# Antibody swaps at the surface of flagellar protein FlbD

The target is the bacterial flagellar protein FlbD: MIPVSPLKGRQVFLNADLIEAIESCPDTVLVLANGRRMVIVDSPEVVVHRIGEFRASVLAAVEANVKAAAPRLSLVDGTGE

The starting binder is an antibody Fv: VH: QVQLQQSGAELVRPGTSVKISCKASGYTFTFNGIGWVKQRPGHGLEWIGDIVPYNGKTNYNEKFKGKATLTADTSSSTAYMQLSSLTSEDSAVYFCATKHDQKLYWGQGTTLTVSS VL: DIQMTQSSSSFSVSLGDRTTITCKASEDLDIFVAWFQQKPGNAPRLLISGTDNLQTGVPSRFSGSGSGKDYTLSITSLQTEDVATYYCQQYYRKHRTFGGGTKLEIK

The two are predicted to dock like this:
């Protein structure tokens, strides 16, 4: 989920995987997978950055979970588990 | 300071091709789409298409498919429009435009004259 | 493609008067309408996007309204610098289209 600010209404959190395209002239328009178009105040650069930050945070969380398990996996190597 | 600097005026023969450039400065080129507009005297404004430099995605007015080809070079912050198989109907002023920080910026225009 | 029709190609208007320029669309456009000002020899200038969203640096005497298929640009207290051609644009579809333009002149 990333925050976006529609031209009309309050900020919403949008599933980034539903964004098919971002258009920028005369306004930022999100083209959604269901065919809907949303005019937002945020720039395309801001939207792309927020998508990147969200995906990086997911990878960081996955990496932390793997590190928490890694000493156990390493210790099992010599015994076959 | 955001600027779009277009290449200079062109005088060309029918049947040839031309490539018009639009060099951007003062903002992050990669993520902001570049739109292209044609203006002939007496015909008002026509949208040609746009390109997103980040992924090269283009959208074209159907009238200009096969006529115009939009490209972008992120390393030089320059967008290009190639016009092919030129006729007198392609004689016009061509503008590039981009939106940055809630303001629409325009190139100065490139006058193309197609003359036999 | 969505057609945008500006009913008048030109108006003559007195200084200080209110004027409106109309644009009729072939489809419902929701908020996806922009208005441009253009003076001879210059690039167009975006005045309004999203039907009524006034752009930075544009005087408050400009306003936009409309819904469905009918959209207007209003200028209150017309100034000499407002002599220009005005275009509506739809961006409801990826194929943007412009209206034919309306030229304002001073009486």
């Amino acid at each position: 989920m990333i925050p976006v600010s529609p031209l009309k209404g309050r900020q919403v959190f949008l599933n980034a995987d539903l964004i098919e395209a971002i258009e920028s002239c005369p306004d930022t328009v999100l083209v959604l997978a269901n065919g809907r178009r949303m005019v937002i105040v945020d720039s395309p650069e801001v939207v792309v950055h927020r998508i990147g930050e969200f995906r990086a945070s997911v990878l960081a969380a996955v990496e932390a979970n793997v590190k928490a398990a890694a000493p156990r996996l390493s210790l099992v190597d010599g015994t076959g588990e | 300071q955001v600027q779009l600097q277009q290449s200079g005026a062109e005088l060309v023969r029918p049947g040839t091709s031309v490539k018009i450039s639009c060099k951007a400065s003062g903002y992050t080129f990669t993520f902001n789409g570049i739109g292209w507009v044609k203006q002939r005297p007496g015909h008002g404004l026509e949208w040609i298409g746009d390109i997103v430099p980040y992924n090269g995605k283009t959208n074209y007015n159907e009238k200009f498919k096969g006529k115009a080809t939009l490209t972008a070079d992120t390393s030089s912050s320059t967008a290009y429009m190639q016009l092919s198989s030129l006729t007198s109907e392609d004689s016009a002023v061509y503008f590039c435009a981009t939106k940055h920080d809630q303001k629409l910026y325009w190139g100065q225009g490139t006058t193309l004259t197609v003359s036999s | 493609d969505i057609q945008m029709t500006q009913s008048s190609s030109s108006f003559s208007v007195s200084l200080g008067d209110r004027t409106t320029i109309t644009c009729k669309a072939s489809e419902d456009l929701d908020i996806f309408v922009a208005w441009f000002q253009q003076k001879p020899g210059n690039a167009p200038r975006l005045l309004i996007s999203g039907t009524d969203n006034l752009q930075t640096g544009v005087p408050s005497r400009f306003s936009g309204s409309g819904s469905g298929k009918d959209y207007t640009l209003s200028i209150t207290s017309l100034q000499t610098e407002d002599v220009a051609t005005y275009y509506c644009q739809q961006y409801y579809r990826k194929h943007r289209t412009f209206g034919g333009g309306t030229k304002l002149e001073i009486k």

The site centres on FlbD's S24–T28 loop, flanked by strands carrying E23, V29, R37 and V39. Nearby lie L7 and K8 on another loop, and E45 and V48 on a helix.

Antibody residues are marked HC (heavy chain) or LC (light chain) and numbered sequentially along each chain; unmarked residues are FlbD's. Each mutant is built on and compared with the parent, the best design so far. All structures, and all gains or losses in binding, are computed rather than measured.

## 1. HC T28->N, HC G33->S, LC S49->N

HC T28 in CDR-H1 rests against E45, the backbone of HC G33 hydrogen-bonds to S24, and framework residue LC S49 hydrogen-bonds to D27. Predicted binding is much weaker. The mutant has no reliable pose, so contacts cannot explain why these modest swaps fare badly.

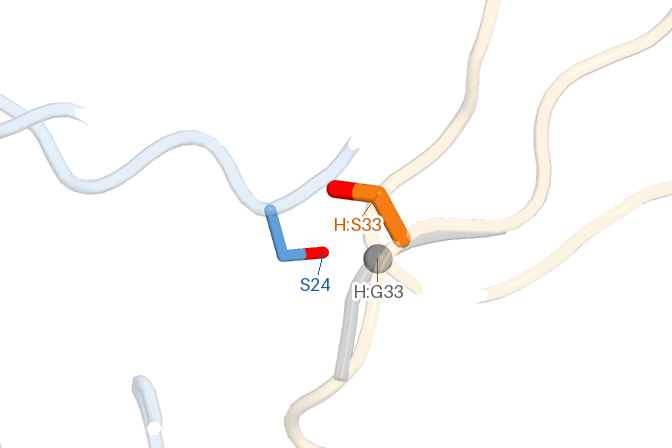
HC G33->S beside S24, with old side chains gray, new ones orange and target residues blue. Here and below, any dashes link polar atoms that lie close in one sampled model; the text counts only contacts that most of the models share.

## 2. HC G33->S, LC S49->N, LC H95->T

The swaps facing S24 and D27 return, joined by one at LC H95, which has no lasting target contact. The combination is predicted to be neutral. HC S33 adds a side-chain hydrogen bond to S24 and LC N49 lies against D27, but packing lost around C25 and P26 may offset this.

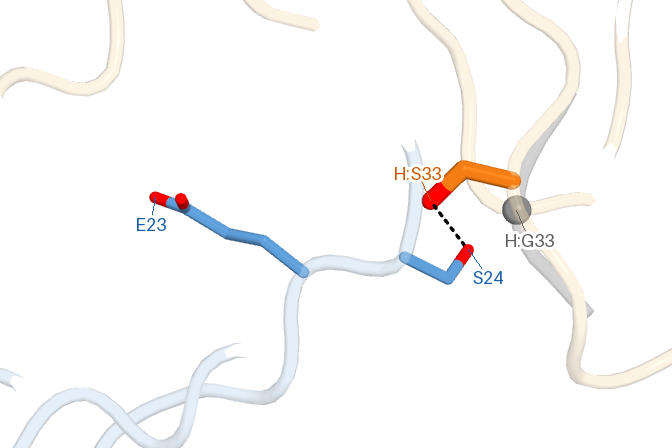
HC G33->S with E23 and S24.

## 3. LC G50->W, LC D52->Q, LC R96->E

In CDR-L2, LC G50 grazes L7, K8 and D27, while LC D52 salt-bridges K8. In CDR-L3, LC R96 pairs with E23 and bonds to the C25 backbone. These swaps are predicted to be strongly deleterious, and no dependable pose emerges. Removing the salt bridges, facing E23 with an acid and inserting a bulky indole could each contribute.

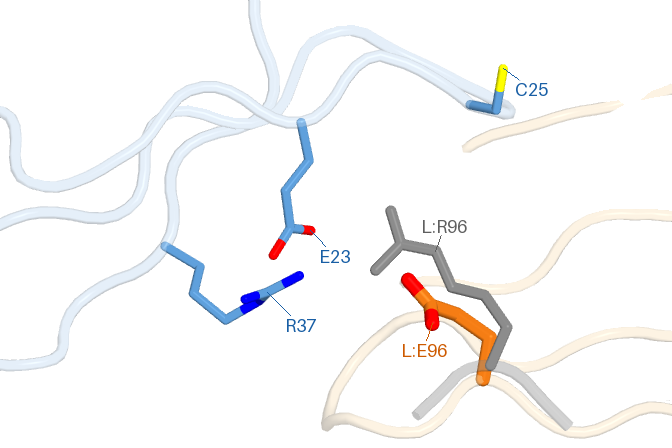
LC R96->E, laid onto the parent's pose, with E23, C25 and R37.

## 4. HC G33->S, LC R93->N, LC R96->K

HC G33 meets S24, LC R93 brushes R37, and LC R96 bridges to E23 while close to the like-charged R37. Predicted binding is stronger, making this the parent. HC S33 adds a hydrogen bond to the S24 backbone, LC K96 preserves the arginine's interactions, and HC N59 now bonds to E23. LC N93 has no steady contact, but shedding a positive charge near R37 may help. No swap can be credited individually.

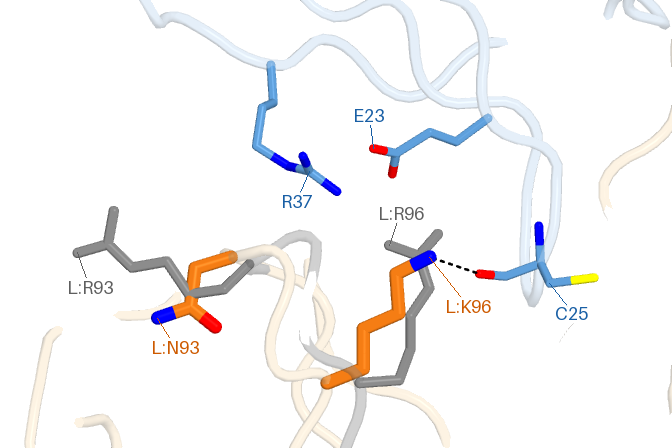
LC R96->K and LC R93->N with E23, C25 and R37.

## 5. LC S49->H

Histidine replaces the serine that hydrogen-bonds to D27. Predicted binding hardly moves. The ring retains that bond and packs against L7 and D27, and CDR-L2 gains hydrogen bonds to K8. Losing the bond from HC N59 to E23 may cancel the benefit.

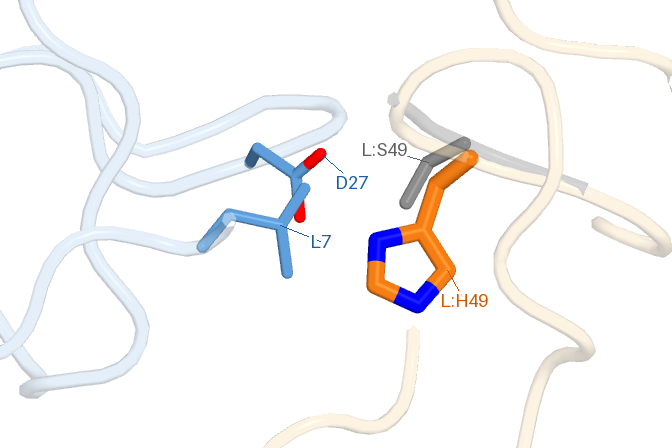
LC S49->H with L7 and D27.

## 6. HC L104->N, LC I31->L, LC D52->Y

HC L104 in CDR-H3 skims C25, LC I31 in CDR-L1 lies against L7, K8 and V39, and LC D52 pairs with K8. The mutant is predicted to be highly deleterious and cannot be placed with confidence. Tyrosine cannot form the salt bridge, though either other swap may share responsibility.

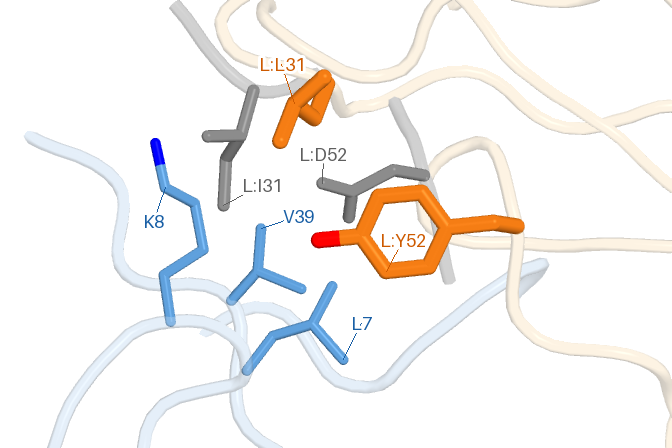
LC I31->L and LC D52->Y with L7, K8 and V39.

## 7. LC Y92->W

LC Y92 hydrogen-bonds to R37 through its backbone. The swap is predicted to be neutral. Tryptophan keeps the bond and adds no contact, as expected where the main chain does the work.

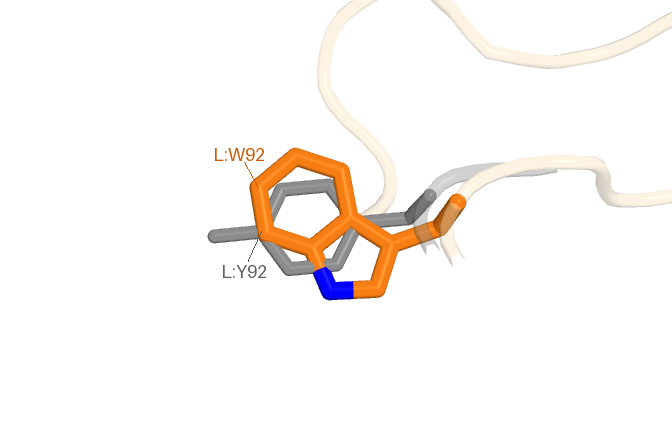
LC Y92->W, with no target residue near enough to draw.

## 8. LC S49->N

Asparagine now replaces the serine at D27 with no accompanying swap. It is predicted to be beneficial and is carried forward. The amide both hydrogen-bonds to D27 and packs against it, while HC K99 closes on D27, and HC L104 and LC K96 on P26. A snugger fit around the loop probably outweighs the lost bond from HC K99 to the P26 backbone.

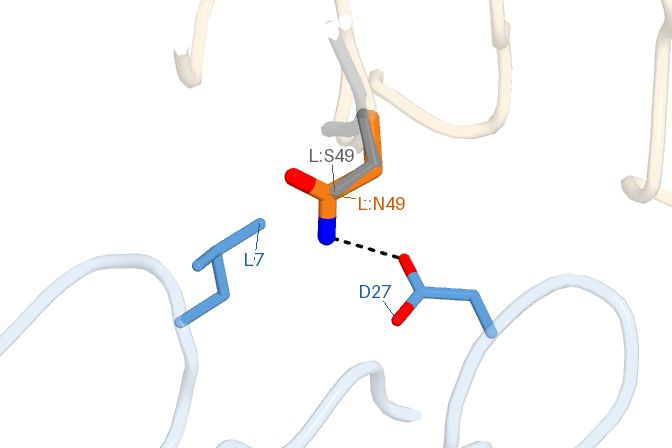
LC S49->N with L7 and D27.

## 9. HC N32->R, HC K99->N, LC Y91->E

HC N32 hydrogen-bonds to E45, and HC K99 salt-bridges D27. LC Y91 covers P26, D27 and V29, hydrogen-bonds to D27, and reaches R37 through its backbone. Predicted binding falls sharply, leaving no trustworthy pose. Plausibly, D27 suffers from losing a positive partner while gaining an acidic neighbour.

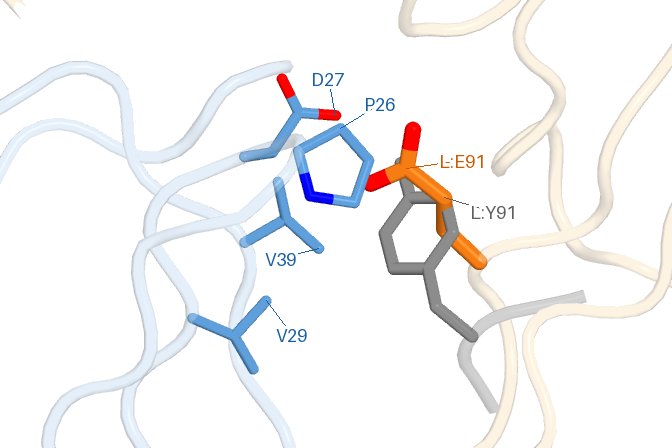
LC Y91->E with P26, D27, V29 and V39.

## 10. HC K99->R, LC Y91->F, LC K96->R

These conservative swaps alter HC K99 and LC Y91, both partners of D27, and LC K96, the partner of E23. Together they are predicted to be very deleterious. The arginines maintain the salt bridges, but LC F91, though well packed, no longer hydrogen-bonds to D27 or R37. That makes the missing hydroxyl a suspect.

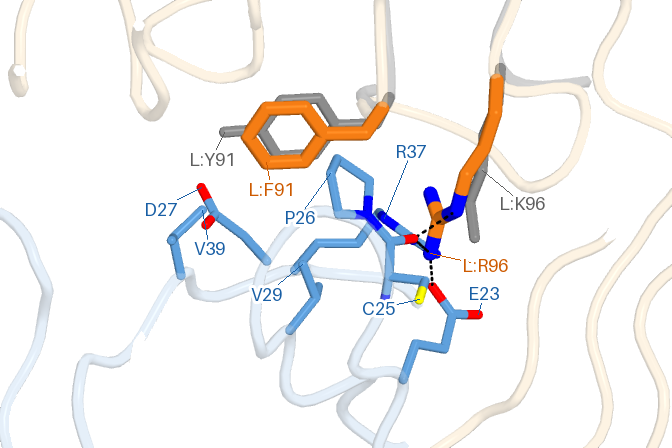
LC Y91->F and LC K96->R with E23, P26, D27 and R37.

## 11. HC K57->I, LC F32->Y, LC N49->Y

HC K57 in CDR-H2 touches A21, LC F32 lies across R37 and V39, and LC N49 bonds to D27. Predicted binding is far weaker. HC I57 only grazes E20, LC Y32 loses R37, and LC Y49 meets D27 without a hydrogen bond. Any of these losses might matter.

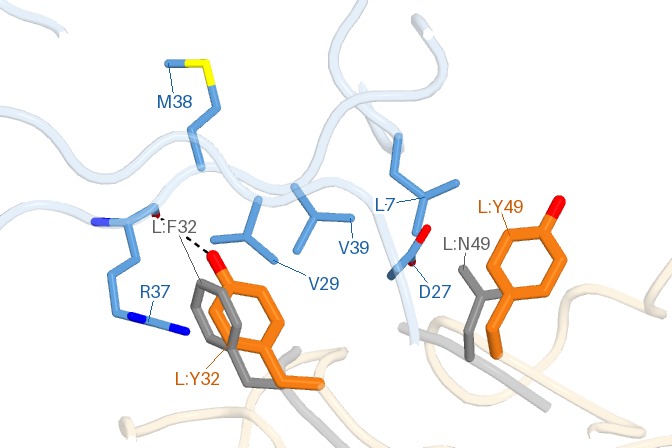
LC F32->Y and LC N49->Y with D27, R37 and V39.

## 12. LC D52->E

The acid paired with K8 grows by one methylene. Predicted binding is essentially unchanged. Glutamate keeps the salt bridge and adds packing against K8, suggesting that either length delivers the charge adequately.

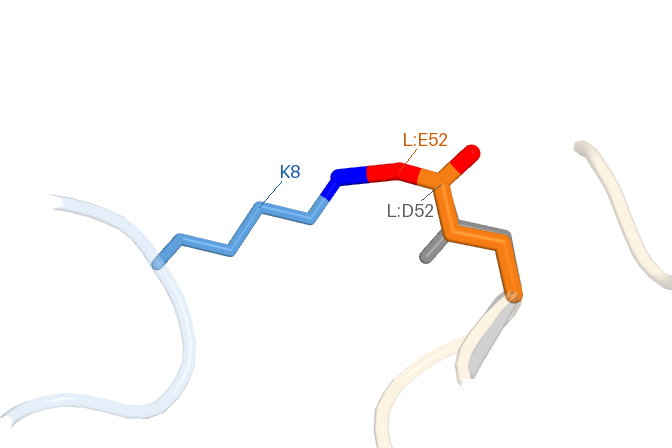
LC D52->E with K8.

## 13. HC K99->R, HC Q102->L, LC N53->D

HC K99 pairs with D27, HC Q102 bonds to the V41 backbone, and LC N53 touches L7. The set is predicted to be neutral. HC R99 holds D27 and bonds to the P26 backbone, LC D53 gains a salt bridge to K8, and HC L102 trades its hydrogen bond for packing on V41. Gains and losses may balance.

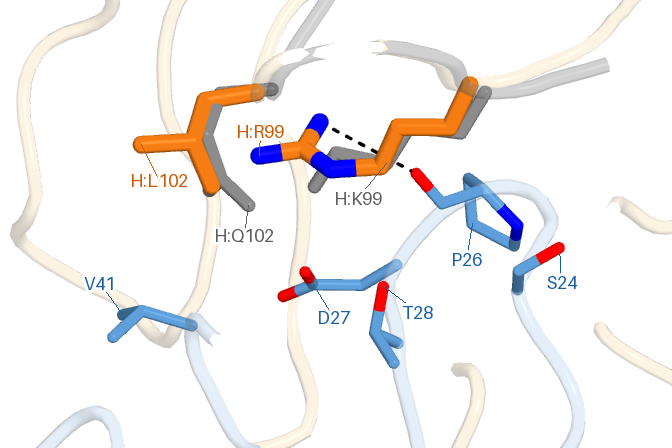
HC K99->R and HC Q102->L with P26, D27 and V41.

## 14. HC T28->N, HC F31->L, LC K94->E

HC T28 touches E45, HC F31 leans on E45 and V48, and LC K94 has no steady target contact. The swaps are predicted to be beneficial, and this mutant becomes the parent. The new residues have the same partners as the old, while HC S33 gains packing on C25. Leucine may fit the helix more comfortably, but the contacts explain little and no swap is isolated.

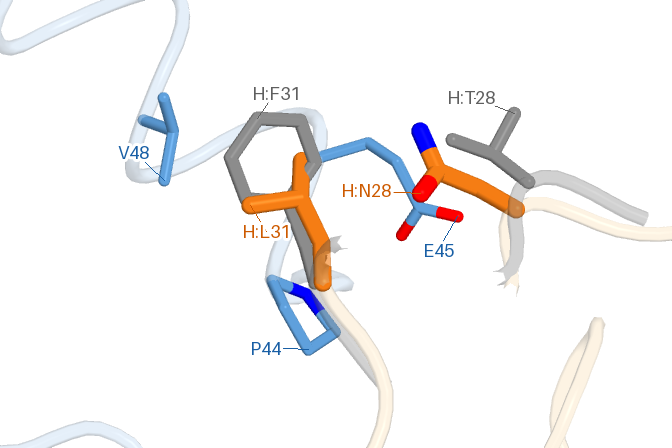
HC F31->L and HC T28->N with P44, E45 and V48.

## 15. LC Y91->F

This swap removes only the hydroxyl from the tyrosine that bonds to D27. Predicted binding is much weaker. The ring still covers P26, D27 and V29 and now reaches V39, but the hydrogen bonds to D27 and R37 vanish, and neighbours loosen around C25 and P26. The hydroxyl appears to anchor the loop, and its loss could also account for mutant 10.

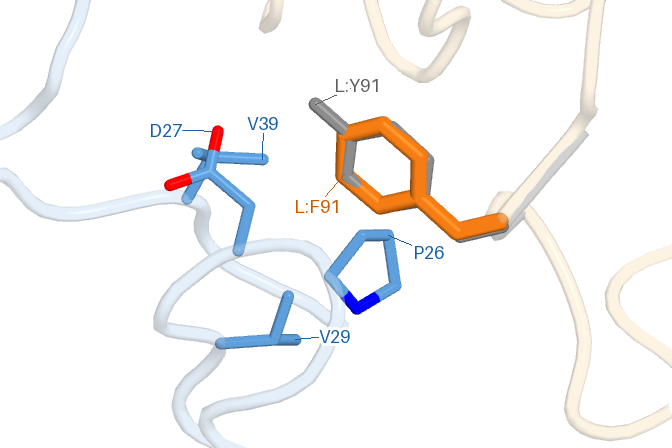
LC Y91->F with P26, D27, V29 and V39.

## 16. HC L31->D, HC S33->P, HC K99->R

HC L31 lies on E45 and V48, HC S33 bonds to S24, and HC K99 pairs with D27. A strongly deleterious effect is predicted. HC D31 keeps its contacts but sets an acid against acidic E45 and nonpolar V48, and HC P33 lacks serine's side-chain hydrogen bond. These seem likelier causes than HC R99, which retains its salt bridge and was tolerated in mutant 13.

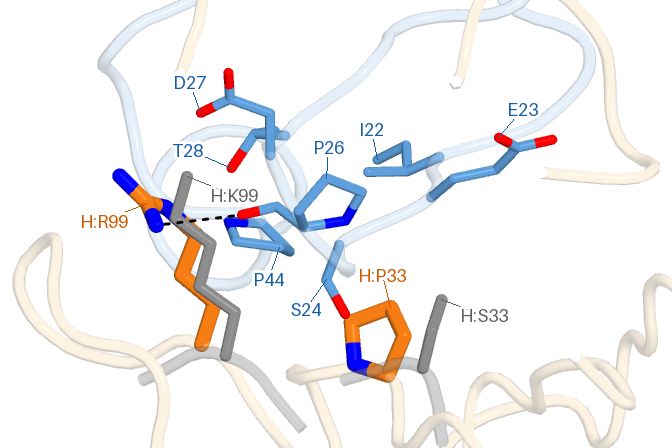
HC K99->R and HC S33->P with S24, P26, D27 and P44.

## 17. HC L104->Y, LC F32->L, LC N49->T

HC L104 rests on P26, LC F32 spans R37 and V39, and LC N49 bonds to and packs against D27. Predicted binding drops steeply. HC Y104 still meets P26, but LC L32 loses R37 and LC T49 keeps only the hydrogen bond. The smaller light-chain side chains may leave the interface underfilled.

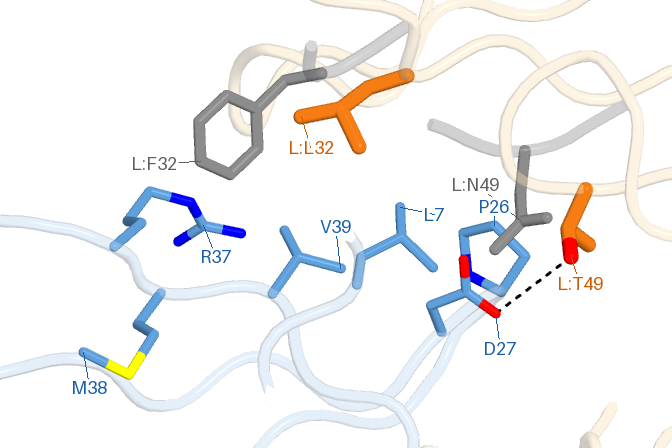
LC F32->L and LC N49->T with D27, R37 and V39.

## 18. LC F32->Y

A hydroxyl is added to the ring lying on R37 and V39. This alone is predicted to be highly deleterious. Tyrosine touches L7 and V39 but leaves R37, and LC I31 loses V39. The hydroxyl probably displaces the ring; every replacement tried here gives up the R37 contact.

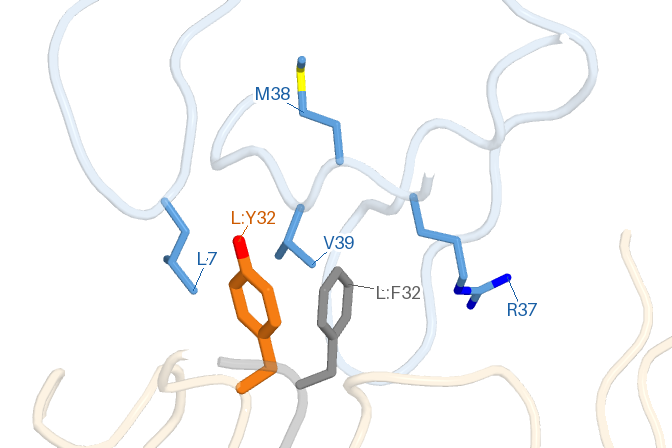
LC F32->Y with L7, R37, M38 and V39.

## What FlbD wants from a binder

The best design is mutant 14, with predicted binding far stronger than the starting antibody's and a confidently modelled interface: VH: QVQLQQSGAELVRPGTSVKISCKASGYNFTLNSIGWVKQRPGHGLEWIGDIVPYNGKTNYNEKFKGKATLTADTSSSTAYMQLSSLTSEDSAVYFCATKHDQKLYWGQGTTLTVSS VL: DIQMTQSSSSFSVSLGDRTTITCKASEDLDIFVAWFQQKPGNAPRLLINGTDNLQTGVPSRFSGSGSGKDYTLSITSLQTEDVATYYCQQYYNEHKTFGGGTKLEIK

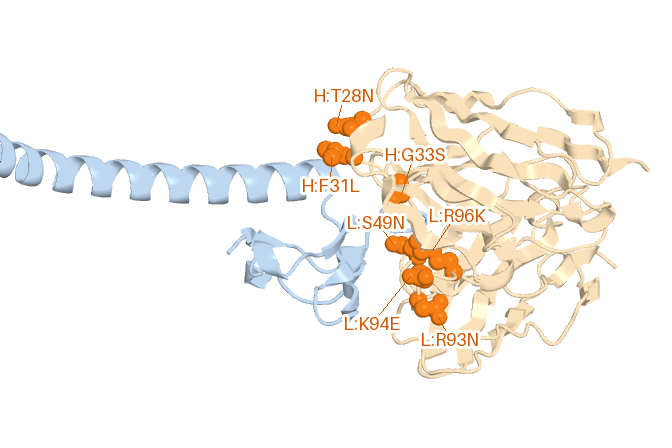
The final complex, with FlbD pale blue, the antibody pale orange and side chains changed from the start as orange spheres.

The predictions favor surrounding D27 with hydrogen-bond donors and positive charge: tyrosine at LC 91, asparagine at LC 49 and a basic residue at HC 99. They also favor phenylalanine at LC 32, against R37 and V39. Support from combined swaps is less direct for lysine at LC 96 facing E23, serine at HC 33 facing S24 and leucine at HC 31 on the helix. Either acid serves at LC 52 opposite K8, and LC 92 accepts tyrosine or tryptophan.

The clearest things to avoid are removing the hydroxyl at LC 91 and adding one at LC 32. Mutants that abolish salt bridges or put acids beside E23, D27 or E45 are also predicted to bind much more weakly, although those swaps were only tried in combination.